# Substitutions in a minibinder against an HTH GntR-type protein

The surface covered by the binder is a mostly helical region of an HTH GntR-type domain-containing protein, where hydrophobic side chains lie among charged and polar ones. The binder is a 63-residue minibinder. Every structure and outcome described here is computed rather than measured.

Target sequence: MSSNLQQQAFQAIRKQIIYAEIEPGSKISEKALEDALHIGRTPIREALIQLRNQELVYTVPQSGTYVSKIDIETASHASFSRKLLEKAVLVECSARMTEKAGQVLENVIEDTRIAAENRDLRKFFHLDNVFHKTCFDIAGKAEVWEWLESFSTHLDRFRWLRLNVSELRWERIIEEHEQLLQAIMKQKLNEVSFLSSMHLHMIIEEQDKIIQTFPDFFTQGSKIQ

Starting binder: SNILKKSESELSDDDRAEIAAQIGRAADAGELDEFMAQLPPDAADFFGDFIDDNIAFLDDYLQ

The two are predicted to dock like this:
């Protein structure tokens, strides 16, 4: 019972952290979370302990609980892992492709385009993730996607901020998904591999612009590799 | 196209994505060496490391 409410609170607070609704480095109000989520103090405190164990929040004695800054090194590890796994998954997705599965991916891309036209950041980010998740599902690797997501919070925080950098086009993501789907459908395996690698390399190319836009949001350290 | 004549420092992120797609298509068609010969030396060097990684992956995966 409390573990169910704890998990709801954990996921909701983690989502607020990803979307920078509670900004990196800012103070968390337990009372505000209780009120906003309609969840009691004990599950909220247990969720914050879970977030602290994942280093997404930290406690300063006699001051309070704060959202951790985005850890570039952790995001780099997640990016490295995703690049290697997703290349293999997309090749398998191509091998298992059906007309019905292709239509599902086409619909996701169309919905993503509509979200971009509406400048709906949350929906765009969600549908970007749904495209990749659906490829993992088609490849029979749904559990591998869950593993990736479990350690990708800092990478996801970085990817969210990309959508808030005016110099970085949302439409580039849609165009790359369209190219990927076409190559997958035609079973052009070299094209699938190269497009996957370049698509996931995008964050490495763009990270300086993102960091320059939000200089106070990041820990000091290395770049995503 | 004009993007195939750009030096590595002149390539935008969009240019790099398009060249990567063309590299993949050239590799699928068995025309990779001819395609790479079109690129300026510094652009060819940049994509060469990328190509080596992807070819090694596919050779292992498709055995």
């Amino acid at each position: 019972m409390s573990s169910n409410l704890q998990q709801q609170a954990f996921q909701a607070i983690r989502k607020q952290i990803i979307y920078a609704e509670i900004e990196p480095g800012s103070k968390i109000s337990e009372k505000a979370l209780e009120d906003a989520l309609h969840i009691g103090r004990t599950p909220i405190r247990e969720a914050l302990i879970q977030l602290r164990n994942q280093e997404l929040v930290y406690t300063v004695p006699q001051s309070g609980t704060y959202v951790s800054k985005i850890d570039i090194e952790t995001a780099s590890h997640a990016s490295f892992s995703r690049k290697l796994l997703e290349k293999a998954v997309l090749v398998e997705c191509s091998a298992r492709m059906t007309e019905k599965a292709g239509q599902v991916l086409e619909n996701v891309i169309e919905d993503t385009r509509i979200a971009a036209e509406n400048r709906d950041l949350r929906k765009f980010f969600h549908l970007d993730n749904v495209f990749h998740k659906t490829c993992f599902d088609i490849a029979g690797k749904a559990e591998v996607w869950e593993w990736l997501e479990s350690f990708s919070t800092h990478l996801d925080r970085f990817r969210w901020l990309r959508l808030n950098v005016s110099e970085l086009r949302w439409e580039r993501i849609i165009e790359e998904h369209e190219q990927l789907l076409q190559a997958i459908m035609k079973q052009k395996l070299n094209e699938v591999s190269f497009l996957s690698s370049m698509h996931l390399h995008m964050i490495i190319e763009e990270q300086d612009k993102i960091i320059q836009t939000f200089p106070d949001f990041f820990t000091q350290g290395s770049k995503i590799q | 196209s004009n993007i195939l004549k750009k030096s590595e420092s002149e390539l935008s992120d969009d240019d790099r994505a398009e060249i990567a797609a063309q590299i993949g298509r050239a590799a699928d068609a068995g025309e990779l060496d001819e395609f790479m010969a079109q690129l300026p030396p510094d652009a060819a060097d940049f994509f060469g490391d990328f190509i080596d990684d992807n070819i090694a992956f596919l050779d292992d995966y498709l055995q």

Each design is compared with the reference, the best design so far. The first reference is the starting binder, which cannot be placed reliably on the target.

## D28N + F47L + N54F

Binder D28 lies in helix 1, and F47 and N54 in helix 3, all without assignable contacts. The predicted effect is negative, and the substitutions are dropped. The placement remains uncertain, so contacts offer no explanation.

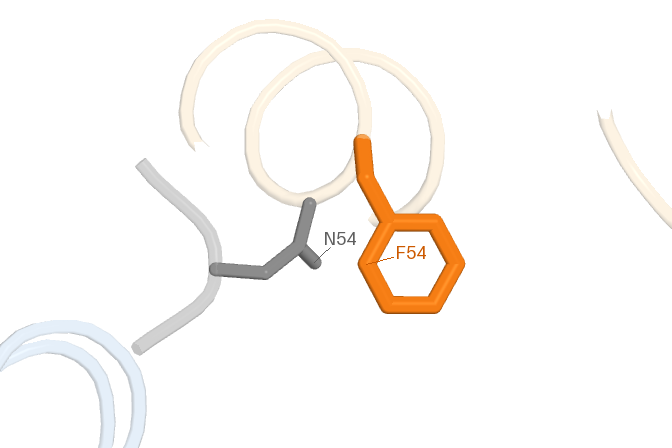
N54F, with the old binder laid onto the new pose and no target residue near enough to draw; close-ups show old side chains gray, new ones orange and target residues blue. Each close-up shows one of several predicted models, with close polar atoms joined by dashes; the text counts only contacts that most of the models share.

## F46Y

This substitution adds a hydroxyl to F46 in helix 3, whose partners are undefined. The modelled interaction gets stronger, and the design becomes the reference. Y46 hydrogen-bonds to target E205, which plausibly helps to settle the binder in one position.

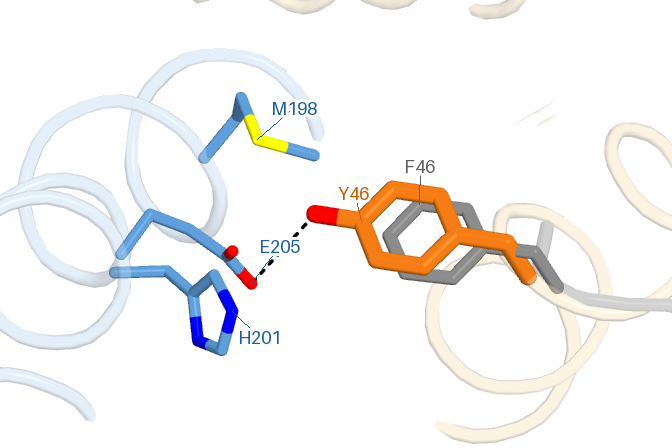
F46Y with target M198, H201 and E205.

## F57L

F57, in helix 3, rests against target K87, A88 and V91. The leucine variant is expected to be a much weaker binder and is discarded. No reliable placement survives, suggesting that leucine cannot replace the broad aromatic ring.

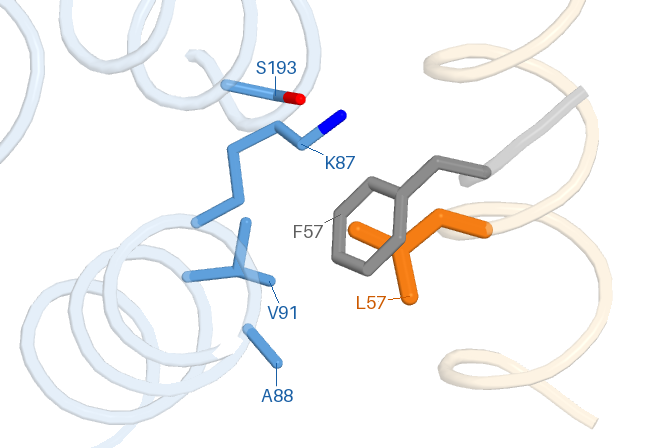
F57L with target K87, A88, V91 and S193.

## Y46Q

Glutamine replaces the tyrosine that bonds to target E205. The predicted effect is strongly negative, so Y46 stays. The binder's position becomes uncertain. Glutamine can also donate hydrogen bonds, but probably lacks the reach and rigidity needed here.

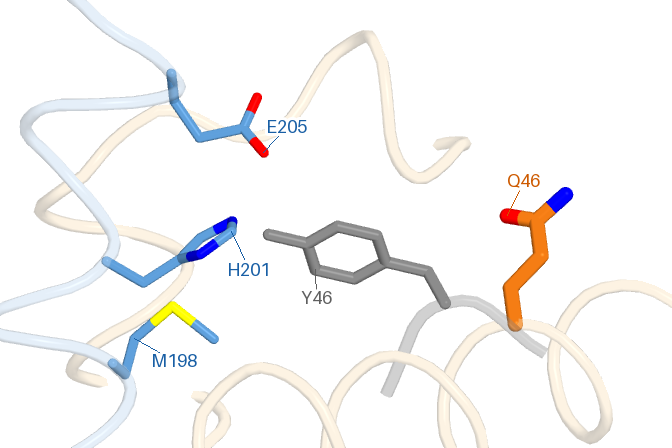
Y46Q laid onto the earlier pose, with target M198, H201 and E205.

## E18F + A20E + D53P

In helix 1, E18 grazes target Q179 and A20 sits against M198; in helix 3, D53 brushes K87. The modelled interaction gets much weaker, and the reference stands. No dependable complex emerges. A charge against methionine and a proline within a helix are both plausible causes.

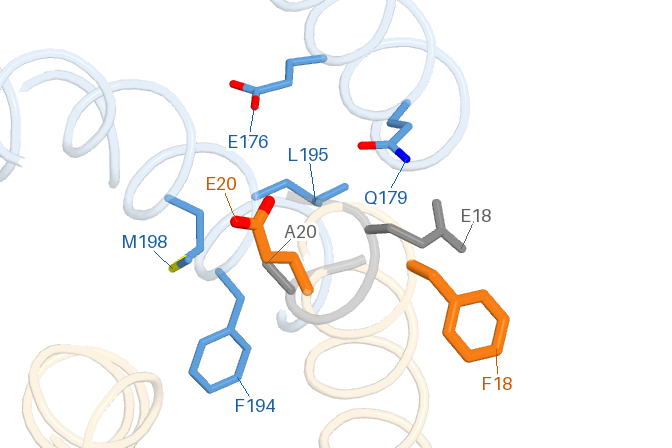
A20E and E18F with target E176, Q179, F194, L195 and M198.

## D13N + I23A

Both positions are in helix 1. D13 touches target R172 and M202 and lies near the like-charged E206, while I23 meets F194. This design is expected to be a much stronger binder and becomes the reference.

N13 and A23 keep those packing partners, but the repulsion with E206 disappears. Binder E18 gains a hydrogen bond to Q179, A27 and I55 reach F194, and F50 leaves target H201. Charge relief and a closer fit around F194 may both contribute, although neither is tested alone.

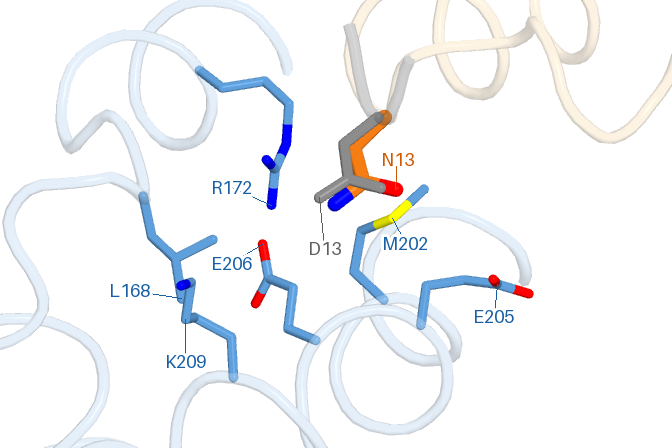
D13N with target L168, R172, M202, E205, E206 and K209.

## Y46R + L62Y

Y46 lies against target E205 and bonds to it, while L62, at the end of helix 3, touches L189. The predicted effect is strongly negative, and neither substitution is kept. Y62 still meets L189, but R46 finds no lasting partner, and the binder's E18 bond to Q179 and A27 contact with F194 vanish. Opposite charge apparently does not guarantee pairing with E205.

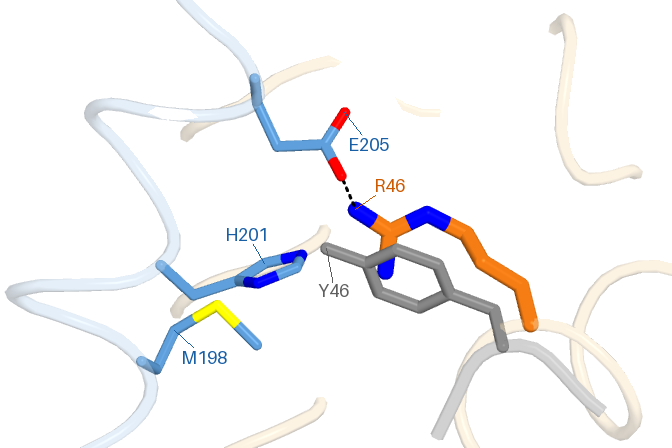
Y46R with target M198, H201 and E205.

## I51V

I51, in helix 3, contacts target F194, and valine shortens it by one carbon. The modelled interaction gets stronger, making this the reference. V51 still meets F194. Binder D14 no longer lies near the like-charged E175, while E18 loses its bond to Q179 and A27 leaves F194. The smaller side chain may allow better seating, though these mixed changes do not establish why.

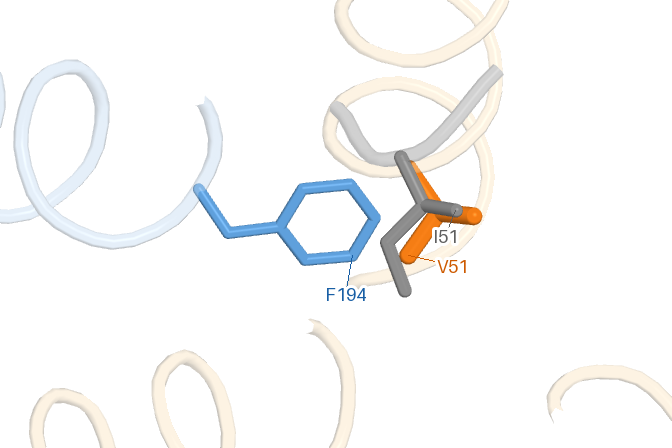
I51V with target F194.

## R25Y + Y46I + N54H

R25, in helix 1, forms a salt bridge with target E191, and Y46 bonds to E205. N54 hydrogen-bonds to K87, S193 and S197 and touches F194. The variant is expected to be a much weaker binder and is set aside.

The binder adopts a different pose: Y25 skims target L84, I46 meets E143, V144 and W147, and H54 touches A88 and bonds to E92. Removing three polar anchors together probably destabilizes the earlier arrangement.

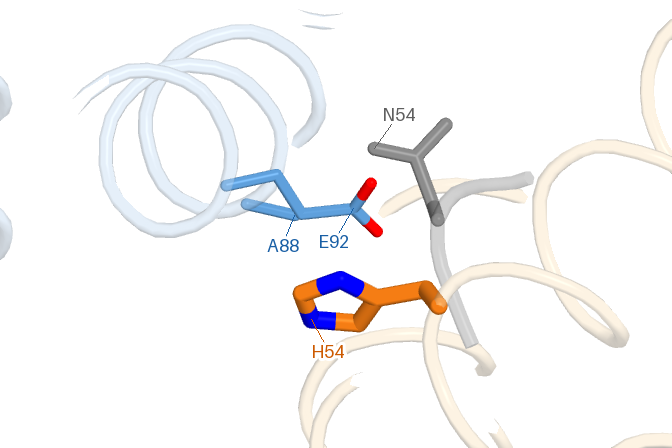
N54H, with the old binder laid onto the new pose, and target A88 and E92.

## E18G + R25E

E18 makes only glancing contact with target Q179, whereas R25 pairs with E191. The modelled interaction gets much weaker, leaving the reference unchanged. G18 has no consistent partner, and E25 places a negative charge beside E191. Repulsion is a likely cause, though glycine may also loosen helix 1.

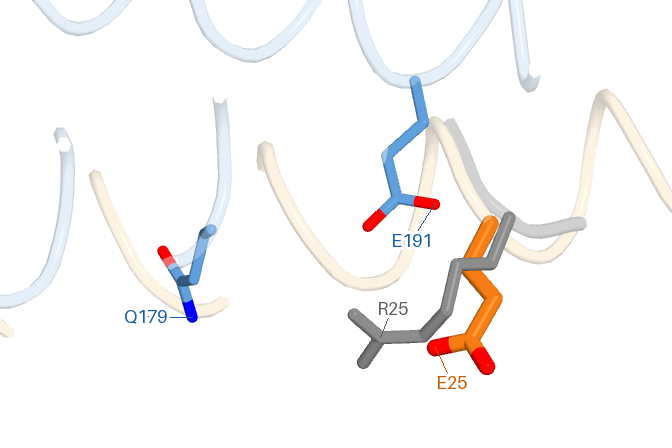
R25E with target Q179 and E191.

## E8A + F47W + G48A

E8, in a loop, and G48, in helix 3, have no persistent target contacts, and F47 only brushes target M198. The predicted effect is positive, and all three are carried forward in the new reference.

W47 now rests on M198, and binder R16 gains contact with E205, while neither alanine engages the target. The larger ring may cover the methionine better and A48 may steady the helix, but their contributions cannot be separated.

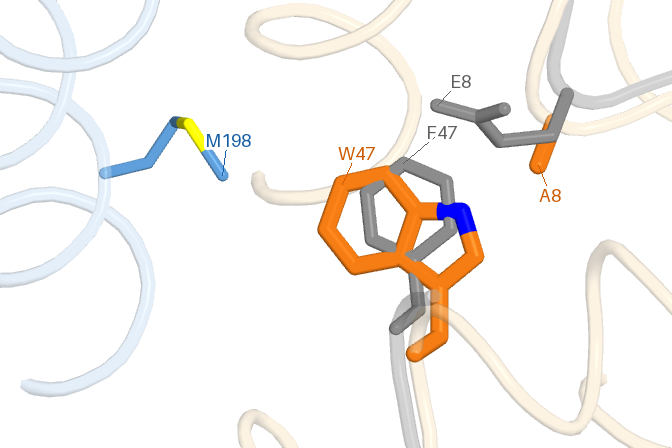
F47W and E8A with target M198.

## D14W + R25H + V51L

D14, in helix 1, forms salt bridges with target R169 and R172, R25 pairs with E191, and V51 touches F194. The design is expected to bind much more weakly and is not retained. Its placement is unreliable, perhaps because both charged anchors are removed; leucine may also fit poorly against F194.

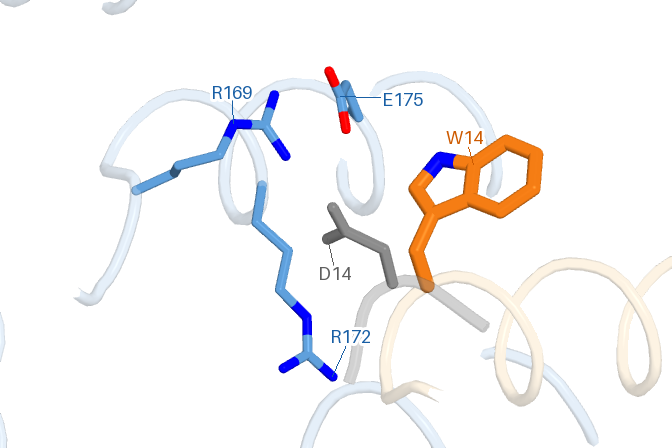
D14W with target R169, R172 and E175.

## F57A

In the current reference, F57 lies against target K87 and A88. With alanine, the modelled interaction gets much weaker, so phenylalanine stays. A57 makes no lasting contact, and the bond from Y46 to E205 is lost. Binder A21 reaches L195, and backbone bonds form from D53 to K87 and from N54 to S193, the latter replacing a side-chain bond. As with leucine, the missing ring seems to unsettle the wider interface.

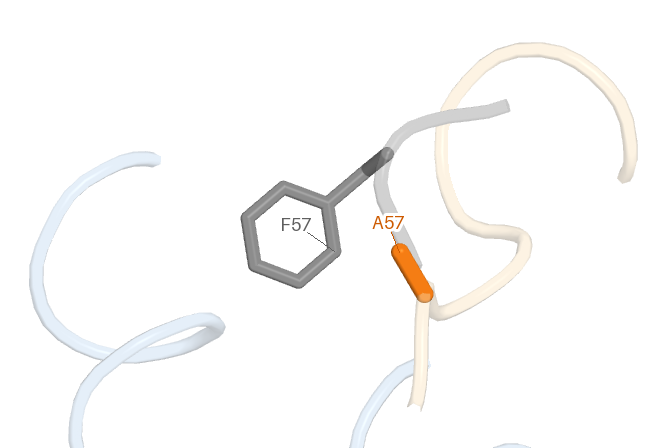
F57A, with the old binder laid onto the new pose and no target residue near enough to draw.

## A17L + A27W + D28E

In helix 1, A17 lightly touches target R172, E176, M198 and M202, and A27 meets N190. D28 contacts K188 and hydrogen-bonds to N190 and the backbone of N190 and E191, despite the nearby charge of E191. The predicted effect is strongly negative, and the reference is kept. No trustworthy placement results. All three side chains grow, so crowding is a reasonable inference.

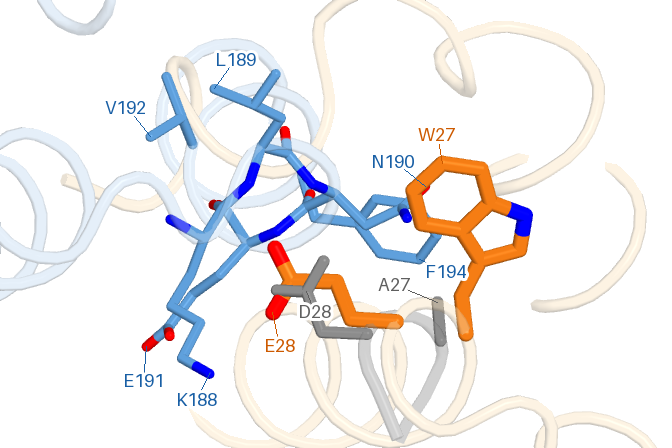
D28E and A27W laid onto the earlier pose, with target K188, L189, N190, E191, V192 and F194.

## I55Y

I55, in helix 3, sits against target F194. The tyrosine variant is expected to be a much weaker binder and is discarded. Y55 meets N190 instead, while the binder loses the D14 bridge to R169 and the Y46 bond to E205. The ring is probably too bulky and shifts the binder.

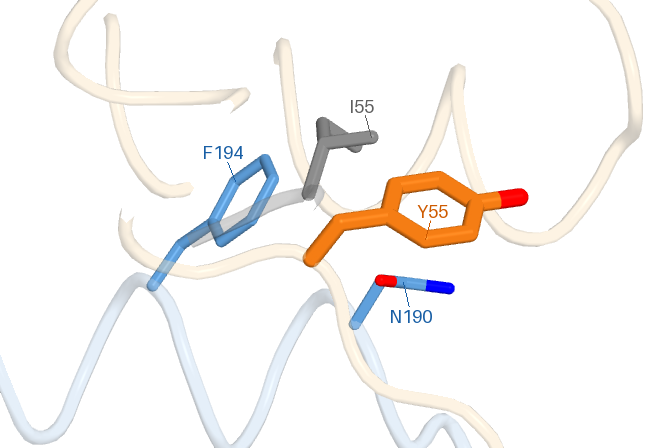
I55Y with target N190 and F194.

## R16N + V51A + L62F

R16, in helix 1, touches target E205, V51 touches F194, and L62 touches L189. The modelled interaction gets much weaker, and the reference is unchanged.

N16 moves to M198 and F62 to V91, while A51 stays on F194. Binder N13 trades M202 for E205 and L58 gains S193, but D14 loses its bridge to R172 and Y46 its bond to E205. These polar losses may explain the decline, without implicating any one substitution.

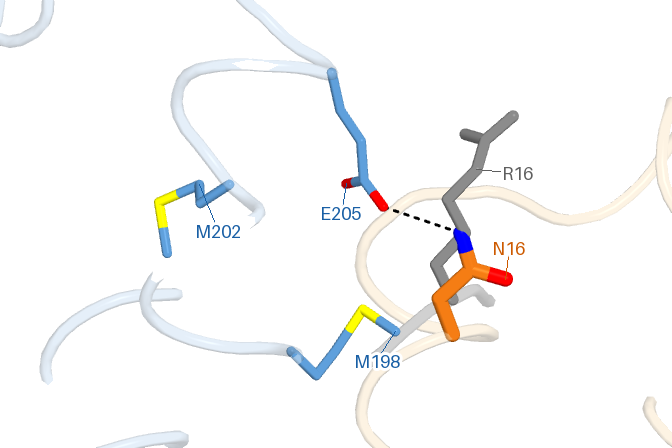
R16N with target M198, M202 and E205.

## What the target wants from a binder

The best design carries E8A + D13N + I23A + F46Y + F47W + G48A + I51V. It is expected to be a much stronger binder than the start, and its interface is modelled with confidence.

Final binder: SNILKKSASELSNDDRAEIAAQAGRAADAGELDEFMAQLPPDAADYWADFVDDNIAFLDDYLQ

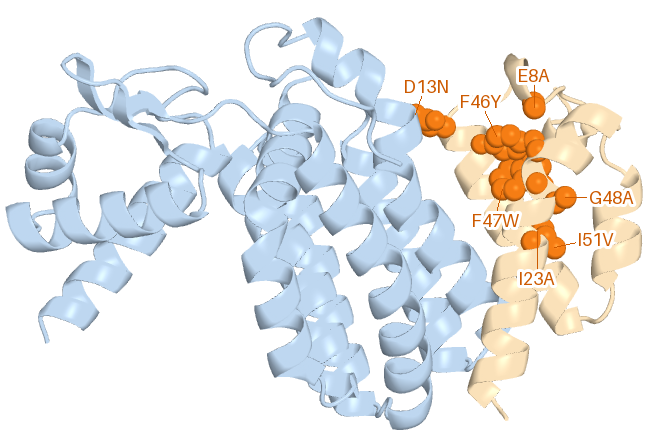
The final complex, with the target pale blue, the binder pale orange and side chains that differ from the start as orange spheres.

The predictions favor a closely fitted hydrophobic center. Binder A23, F50, V51 and I55 surround target F194, while A20, W47 and F50 cover M198. Valine is preferred to isoleucine at 51, and isoleucine to tyrosine at 55. Further along helix 3, F57, L58, Y61 and L62 cover the patch formed by target K87, A88, V91 and L189, with the aromatic ring at 57 tolerating neither replacement tried.

Polar partners border this center. The clearest preference is for tyrosine at 46, bonding to target E205. Evidence from combined substitutions also favors an acid at 14 for R169 and R172, arginine at 25 for E191, aspartate at 28 for N190, asparagine at 54 for K87, S193 and S197, and a neutral residue at 13 near E206.

The predictions argue against placing acids opposite target E191 at position 25 or M198 at position 20, introducing proline into helix 3, and adding bulk where the helices already fit closely.